# Varying a nanobody against Peptidase M15A

The target is Peptidase M15A from Burkholderiales, or possibly one domain of it. Its site spans helices, strands and loops, mixing hydrophobic side chains with serines and charged groups.

Target sequence: MPESPPPDIQLAPHFRLSELVISPSGERAGLRNEPQATQVRNLRRTAQWLETLRGALGCPITVLSGYRSPAVNKLVGGSNQSAHLRGLAADFIAPAFGSPRAVCERVLSLGLSFDKLMFDQLIYEGSWVHVGLAEVGAPMRNQVLTAVFAKGVPTQYRAGLV

Starting nanobody: QLQLVESGGGLVQAGGSLRLSCTASGFTLKMGWFRQGPGKEREFVASIKSLVGSTNYADSVKGRFTISRDNAKNTLYLQMNSLKSEDTAVYYCAAVTEPNDVRGLEDYVDAYWGKGTRVTVSS

Folding the sequences together gives this model.
């Protein structure tokens, strides 16, 4: 009998569920990374946010991480408060558009110009961009952070895009 | 599922040069070189962030080794000059394909690894 994983769900025109649950390290460690119905509903919001950005960038977005199960989140060192646990976050790049910094700059300009690309958290992570959304009904913080990496020190975050 | 294939190792006299290559079968976020000498633990040599191109080197190789990447070929290089007998080791390619919040390639808990290529520096 073939294994029958859940059907791959189209969350937005260019984003399928499989893209937003990708976890190569989880697979290598034998960890399941399957969201529940609540997280899938949240991933639809996250995917639509990514779809809006994709339209504005005019090029594909590659998702590096989306939903993380508790086990996967622990494996990658994520906070127990991470929005990835709820399907409300994505880490991504858009190489055909430009650097992760350039993507962050475009998101900020779109937020100022179009109320439709609002976020709870936007983090310039150096090699990728992290976006987080608030729960339905909760206010969004519009928090902008830059990750700062130093040898032997946990990652620190500075306010703004620096 | 990512596969890393190293090449370019061999026997070389002290003072000589070698160029190592590592071809990745898919997307990488960061790549690096490590080595393990006879009777020693595996140690970091050099790394490069695939998108931004920033590099980092172990103190023992700074000024002699240069890491670079050809994004079109998905290939990582290590140019090794002014080789010393202490550089004798098996050299391993490593790659990270996903974000993590704890460490970079220097910790390598979740990295993919190649099988290695042997470099022997004779005096």
């Amino acid at each position: 009998m073939p294994e029958s994983p859940p059907p791959d769900i189209q969350l937005a025109p260019h984003f399928r569920l499989s893209e937003l649950v990708i976890s190569p390290s989880g697979e290598r460690a034998g960890l399941r990374n399957e969201p529940q119905a609540t997280q899938v509903r949240n991933l639809r919001r996250t995917a639509q946010w990514l779809e809006t950005l994709r339209g504005a960038l005019g090029c594909p977005i590659t998702v590096l991480s989306g939903y993380r199960s508790p086990a996967v989140n622990k494996l990658v060192g994520g906070s127990n408060q991470s929005a990835h646990l709820r399907g409300l976050a994505a880490d991504f790049i858009a190489p055909a558009f430009g650097s992760p910094r350039a993507v962050c700059e475009r998101v900020l300009s779109l937020g100022l110009s179009f109320d439709k690309l609002m976020f709870d958290q936007l983090i310039y992570e150096g090699s990728w961009v992290h976006v987080g959304l608030a729960e339905v009904g909760a206010p969004m913080r519009n928090q902008v952070l830059t990750a700062v990496f130093a040898k032997g020190v946990p990652t620190q975050y500075r306010a703004g895009l620096v | 599922q990512l596969q890393l294939v190293e090449s370019g190792g061999g026997l070389v006299q002290a003072g000589g040069s070698l160029r190592l290559s590592c071809t990745a079968s898919g997307f990488t976020l960061k790549m690096g070189w490590f080595r393990q000498g006879p009777g020693k633990e595996r140690e970091f040599v050099a790394s490069i962030k695939s998108l931004v191109g920033s590099t980092n080197y172990a103190d023992s190789v700074k000024g002699r080794f240069t890491i670079s990447r050809d994004n079109a070929k998905n290939t990582l290089y290590l140019q090794m000059n002014s080789l010393k007998s202490e550089d004798t080791a098996v050299y391993y390619c490593a790659a990270v394909t996903e974000p993590n919040d704890v460490r970079g390639l220097e910790d390598y808990v979740d990295a993919y690894w190649g099988k290695g290529t042997r470099v022997t520096v004779s005096s």

Numbering runs sequentially along each chain, without an antibody scheme. All structures and binding effects here are computed predictions, not measurements.

Initially, binder Phe27 and Pro99 meet a hydrophobic patch formed by target Leu64, Ile93 and Trp128, while binder Glu98 hydrogen-bonds to target Ser25. Each candidate changes the best design so far and is compared with it.

## Aspartate 101 to tyrosine

Problem: What happens when an acid becomes an aromatic?

Solution: Predicted binding is improved, and tyrosine stays. It gives up a salt bridge to target Arg68 but reaches target Trp128 and Phe149 and hydrogen-bonds to Glu125. The broader contact probably repays the lost charge pair.

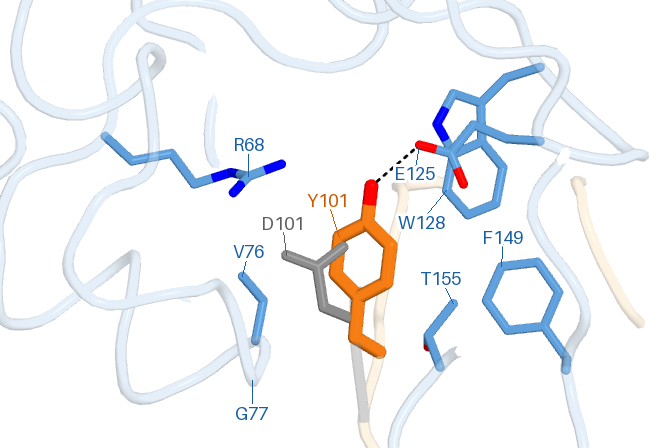
Aspartate 101 (gray) to tyrosine (orange), with target residues in blue, including Arg68, Glu125, Trp128 and Phe149. Only one of the repeated predictions is pictured each time, with dashes for its possible hydrogen bonds; the description keeps to bonds found in a majority of the models.

## Lysine 49 to aspartate

Problem: Does reversing this charge matter?

Solution: The change is predicted to be helpful and is kept. Lysine only grazes target Ser127, whereas aspartate hydrogen-bonds to it, suggesting that a short acceptor suits this spot.

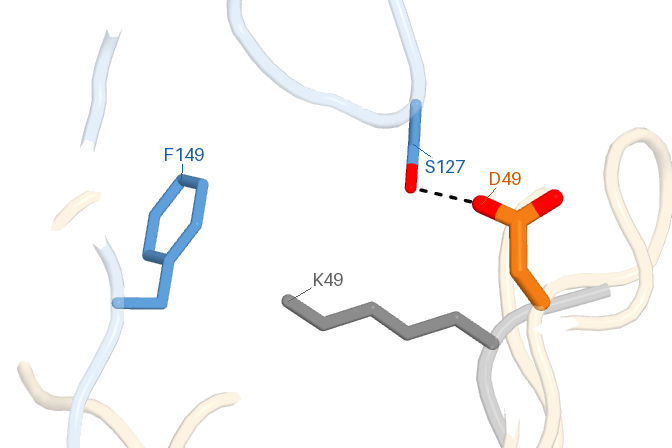
Lysine 49 to aspartate, with target Ser127 and Phe149.

## Asparagine 100 to proline, alanine 111 to leucine

Problem: How do added rigidity and bulk fare?

Solution: Predicted binding is essentially unchanged, so neither is kept. Binder position 100 trades target Val76 for Trp128, and the leucine's backbone hydrogen-bonds to target Arg28. Binder Tyr101 loses its backbone bond to target Val76, so gains and losses may cancel.

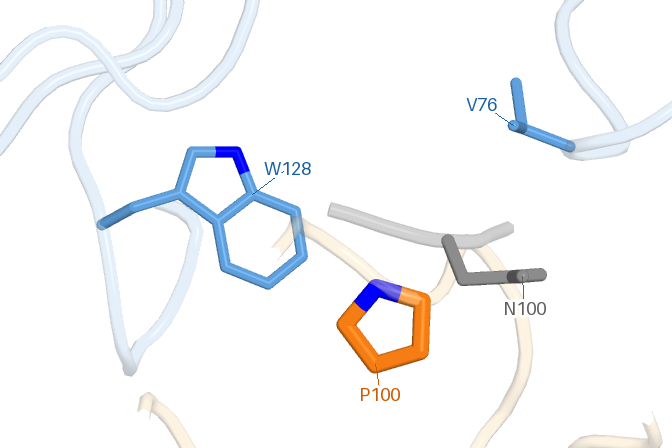
Asparagine 100 to proline, with target Val76 and Trp128.

## Leucine 51 to isoleucine, glutamate 106 to threonine

Problem: What comes of shifting a branch and removing a charge?

Solution: The pair is predicted to be advantageous and carries forward. Isoleucine keeps leucine's contact with target Pro100, exchanging target Ile93 and Pro95 for Ser127. Binder position 106 has no lasting contact either way, and the gain has no obvious explanation.

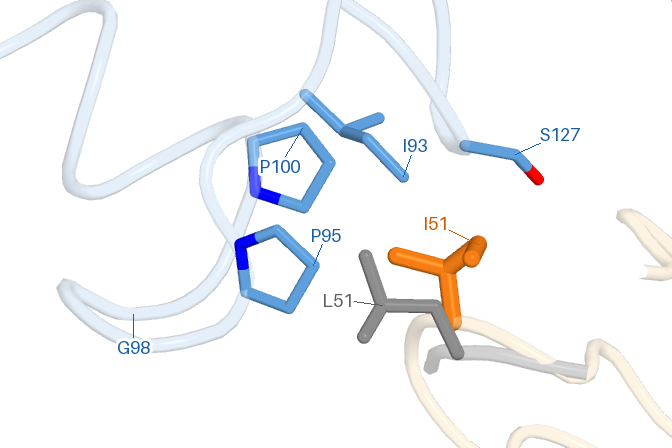
Leucine 51 to isoleucine, with target Ile93, Pro95, Pro100 and Ser127.

## Glutamate 98 to glycine

Problem: What if this side chain is removed?

Solution: Predicted binding is reduced, so glutamate remains. Glycine loses the contact with target Pro24 and the hydrogen bonding to Ser25, and may also loosen the binder's loop.

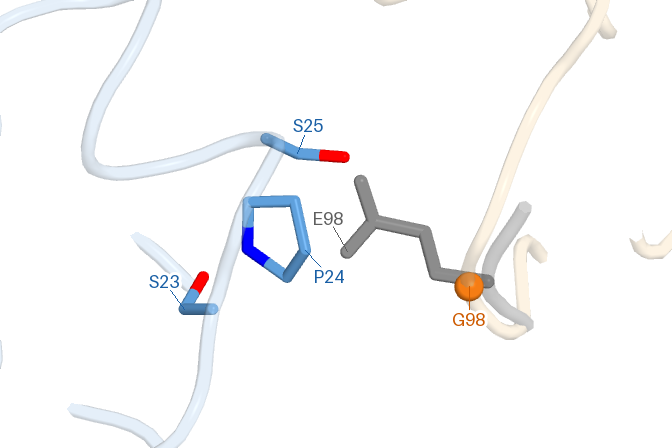
Glutamate 98 to glycine, with target Ser23, Pro24 and Ser25.

## Phenylalanine 27 to asparagine, aspartate 49 to threonine

Problem: Do small, neutral, polar residues suit these positions?

Solution: Together they are predicted to be very harmful and are dropped. Asparagine loses the ring's hydrophobic contact with target Leu64 and Ile93, while threonine loses the hydrogen bond to target Ser127. Either loss could contribute.

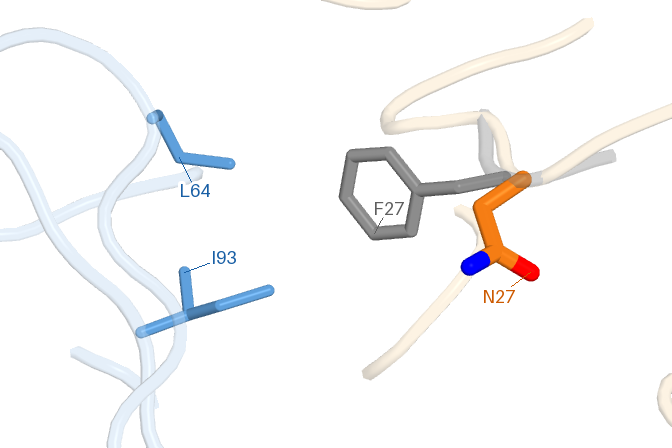
Phenylalanine 27 to asparagine, with target Leu64 and Ile93.

## Glutamate 98 to arginine, aspartate 110 to proline

Problem: What follows from replacing both acids?

Solution: Predicted binding is greatly reduced, and both acids stay. Before the changes, glutamate hydrogen-bonds to target Ser25 and aspartate lightly brushes the same helix. The candidate cannot be placed reliably, so its contacts offer no explanation.

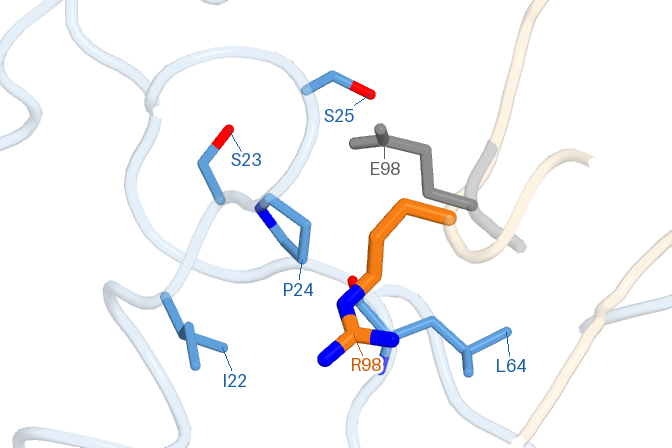
Glutamate 98 to arginine, with target Ser23, Pro24 and Ser25.

## Proline 99 to methionine, asparagine 100 to leucine

Problem: How does the loop take flexible hydrophobic residues?

Solution: The pair is predicted to be severely damaging and is set aside. Proline originally rests against target Leu64, Asp91 and Trp128, and asparagine against target Val76. No dependable arrangement emerges afterward, perhaps because proline's ring helps shape the loop.

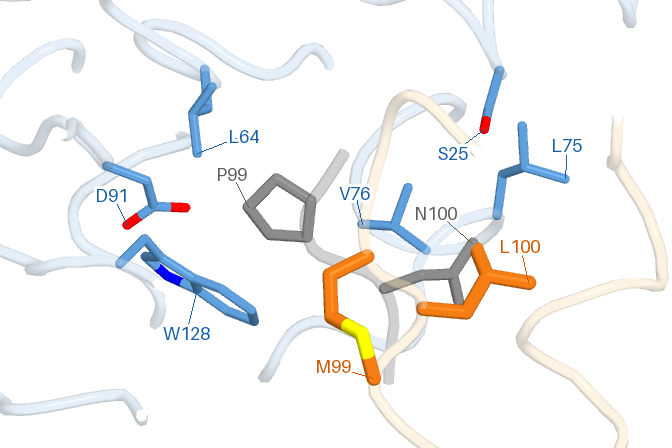
Proline 99 to methionine and asparagine 100 to leucine, with target Leu64, Val76, Asp91 and Trp128.

## Glutamate 98 to phenylalanine, tyrosine 101 to leucine

Problem: What if both side chains become purely hydrophobic?

Solution: Predicted binding is sharply reduced, and neither is adopted. Phenylalanine still touches target Ser25 but lacks glutamate's hydrogen bonding. Leucine loses tyrosine's contacts with target Glu125, Trp128 and Phe149. Hydrophobicity alone seems a poor substitute for polar groups and reach.

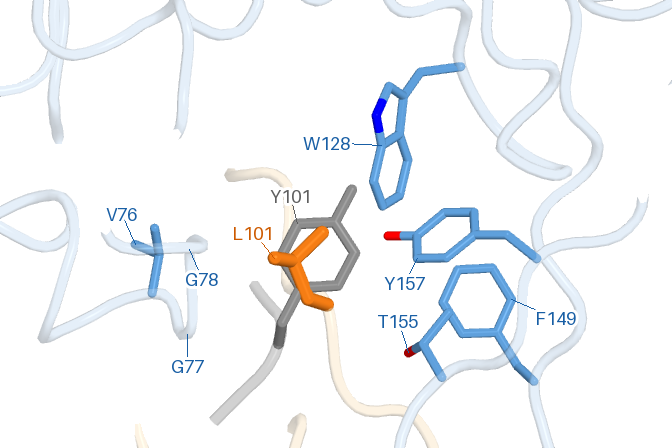
Tyrosine 101 to leucine, with target Gly77, Trp128, Phe149 and Thr155.

## Arginine 103 to alanine, threonine 106 to glutamate, alanine 111 to leucine, tyrosine 112 to tryptophan

Problem: What does redistributing bulk and charge do?

Solution: The combination is predicted to be helpful, and all four carry forward. Alanine nestles against target Phe149, Ala150 and Lys151, where arginine makes no stable contact. Tryptophan adds target Pro24 and stays against Arg28, though without tyrosine's hydrogen bond. Glutamate and leucine only skim the target, and binder Tyr101 loses its bonds to target Val76 and Glu125. No single change can take the credit.

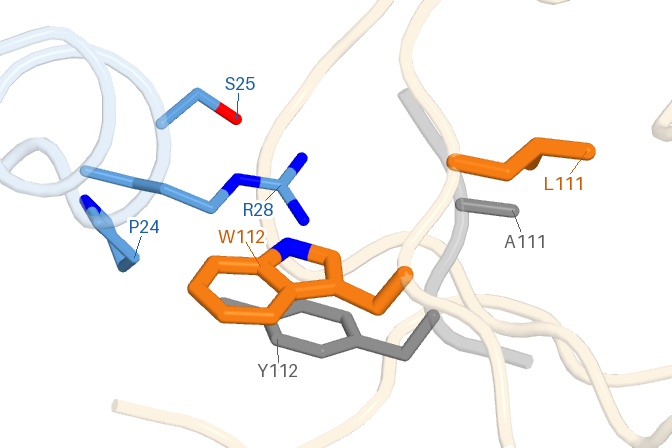
Tyrosine 112 to tryptophan and alanine 111 to leucine, with target Pro24, Ser25 and Arg28.

## Proline 99 to tyrosine

Problem: How does an aromatic ring compare with proline's?

Solution: It is predicted to be harmful, so proline stays. Tyrosine retains target Leu64 and Trp128 but swaps Ser65 and Asp91 for Ser127. Binder Phe27 and Leu29 lose hydrophobic contacts, suggesting that the larger ring crowds them out.

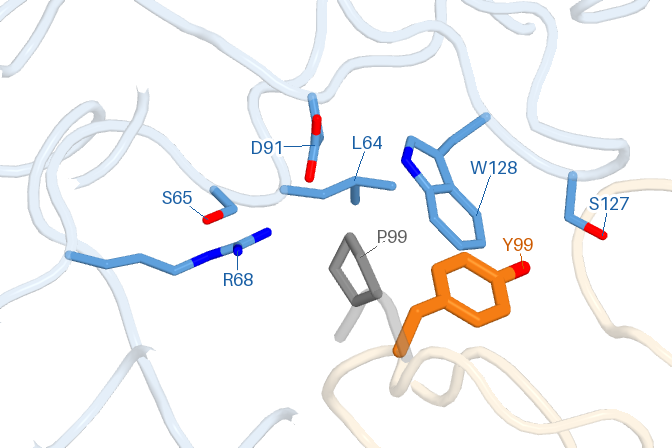
Proline 99 to tyrosine, with target Leu64, Asp91, Ser127 and Trp128.

## Alanine 103 to methionine

Problem: Does a longer side chain make a difference here?

Solution: Predicted binding is reduced, and alanine remains. Both residues touch target Phe149, Ala150 and Lys151, so the contacts leave the difference unexplained.

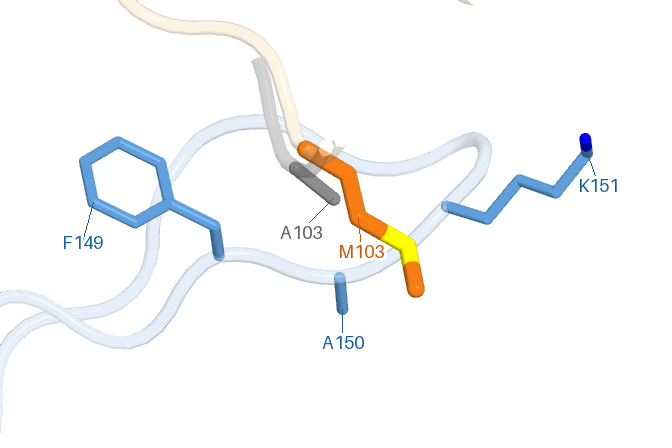
Alanine 103 to methionine, with target Phe149, Ala150 and Lys151.

## Leucine 111 to isoleucine, tryptophan 112 to phenylalanine

Problem: What about different branching beside a smaller ring?

Solution: Predicted binding is improved, and both are kept. Phenylalanine holds target Arg28 but releases Pro24, while binder position 111 stays peripheral. The benefit may arise elsewhere: binder Glu106 forms a salt bridge with target Lys151, and binder Val52 and Val109 reach target Pro100 and Leu75, respectively.

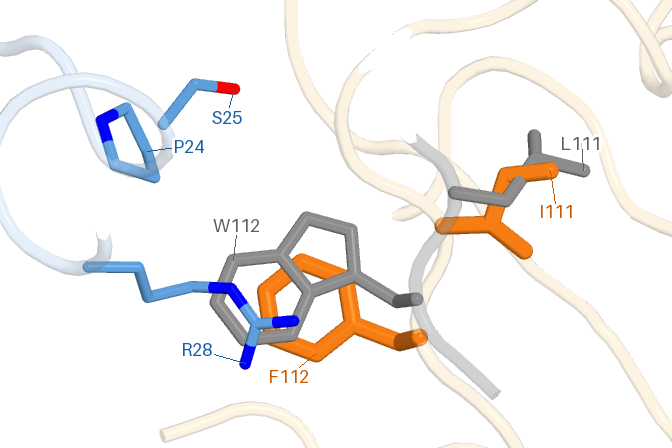
Tryptophan 112 to phenylalanine and leucine 111 to isoleucine, with target Pro24, Ser25 and Arg28.

## Valine 52 to tryptophan, proline 99 to methionine

Problem: How do two larger hydrophobic residues fare?

Solution: They are predicted to be highly damaging and are discarded. Tryptophan spreads beyond target Pro100 to neighbors including Ile93 and Ser127, but binder Ile51 loses contacts there. Methionine keeps only target Trp128, giving up Leu64 and Asp91. The added surface apparently cannot offset the disruption.

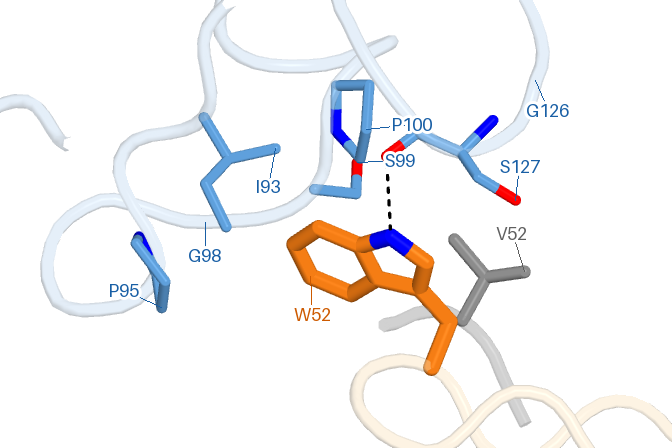
Valine 52 to tryptophan, with target Ile93, Pro100 and Ser127.

## Phenylalanine 27 to serine, valine 102 to tryptophan

Problem: What if aromatic bulk moves between positions?

Solution: Predicted binding is much reduced, so neither stays. Valine only brushes target Phe149, whereas tryptophan engages target Leu75, Val76 and Gly77. Serine, however, loses target Leu64 and Ile93. Asparagine does the same at this position, which suggests that the phenyl ring matters.

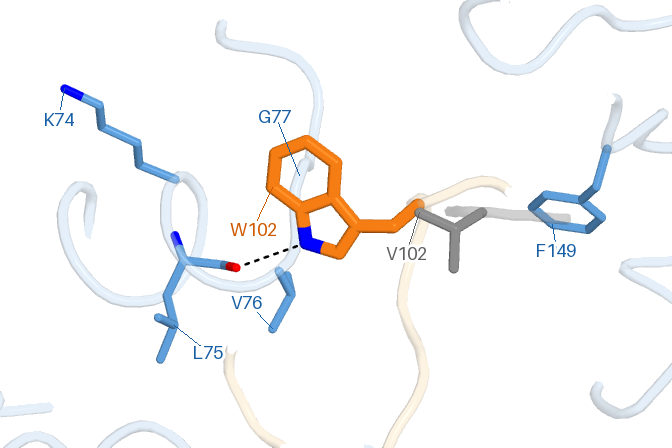
Valine 102 to tryptophan, with target Leu75, Val76, Gly77 and Phe149.

## Valine 52 to isoleucine, proline 99 to leucine

Problem: What do modest increases in size do?

Solution: This pair is predicted to be very harmful and is not kept. Valine originally meets target Pro100, and proline meets target Leu64, Asp91 and Trp128. The candidate's placement is too uncertain to interpret, though the outcome echoes the other replacements of binder Pro99.

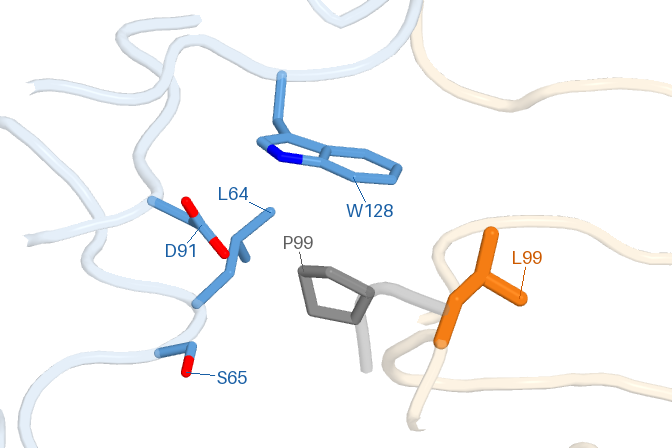
Proline 99 to leucine, laid onto the earlier design's pose, with target Leu64, Ser65, Asp91 and Trp128.

## The best design overall

The best design carries Asp49, Ile51, Tyr101, Ala103, Ile111 and Phe112, with position 106 back at its original glutamate. Its predicted binding is greatly improved over the start, and its interface is modelled with confidence.

Final sequence: QLQLVESGGGLVQAGGSLRLSCTASGFTLKMGWFRQGPGKEREFVASIDSIVGSTNYADSVKGRFTISRDNAKNTLYLQMNSLKSEDTAVYYCAAVTEPNYVAGLEDYVDIFWGKGTRVTVSS

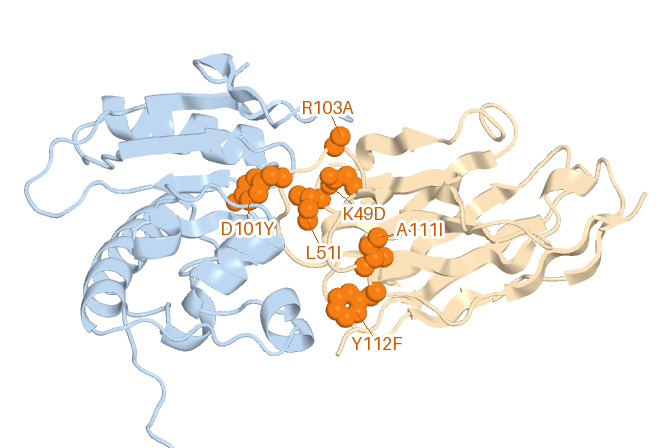
The final complex, with the target pale blue, the binder pale orange and side chains that differ from the start as orange spheres.

## What this target wants

The predictions favor a snug hydrophobic center: binder Phe27 against target Leu64 and Ile93, and the compact binder Pro99 against target Leu64 and Trp128. Beside it, binder Ile51 and Val52 cover target Pro100.

They also favor acids with polar partners. Binder Asp49 pairs with target Ser127, and binder Glu98 with target Ser23 and Ser25. Binder Glu106 and Asp110 form salt bridges with target Lys151 and Arg28, though neither is tested alone.

Binder position 101 suits tyrosine, which in the final model touches target Phe149 and hydrogen-bonds to Arg68. Binder position 103 suits a small alanine, and 112 a phenyl ring against target Arg28.

The predictions argue against replacing binder Pro99, stripping Glu98 of its side chain or lengthening Ala103. Small polar residues at binder position 27 also look unfavorable, although that evidence comes only from paired changes.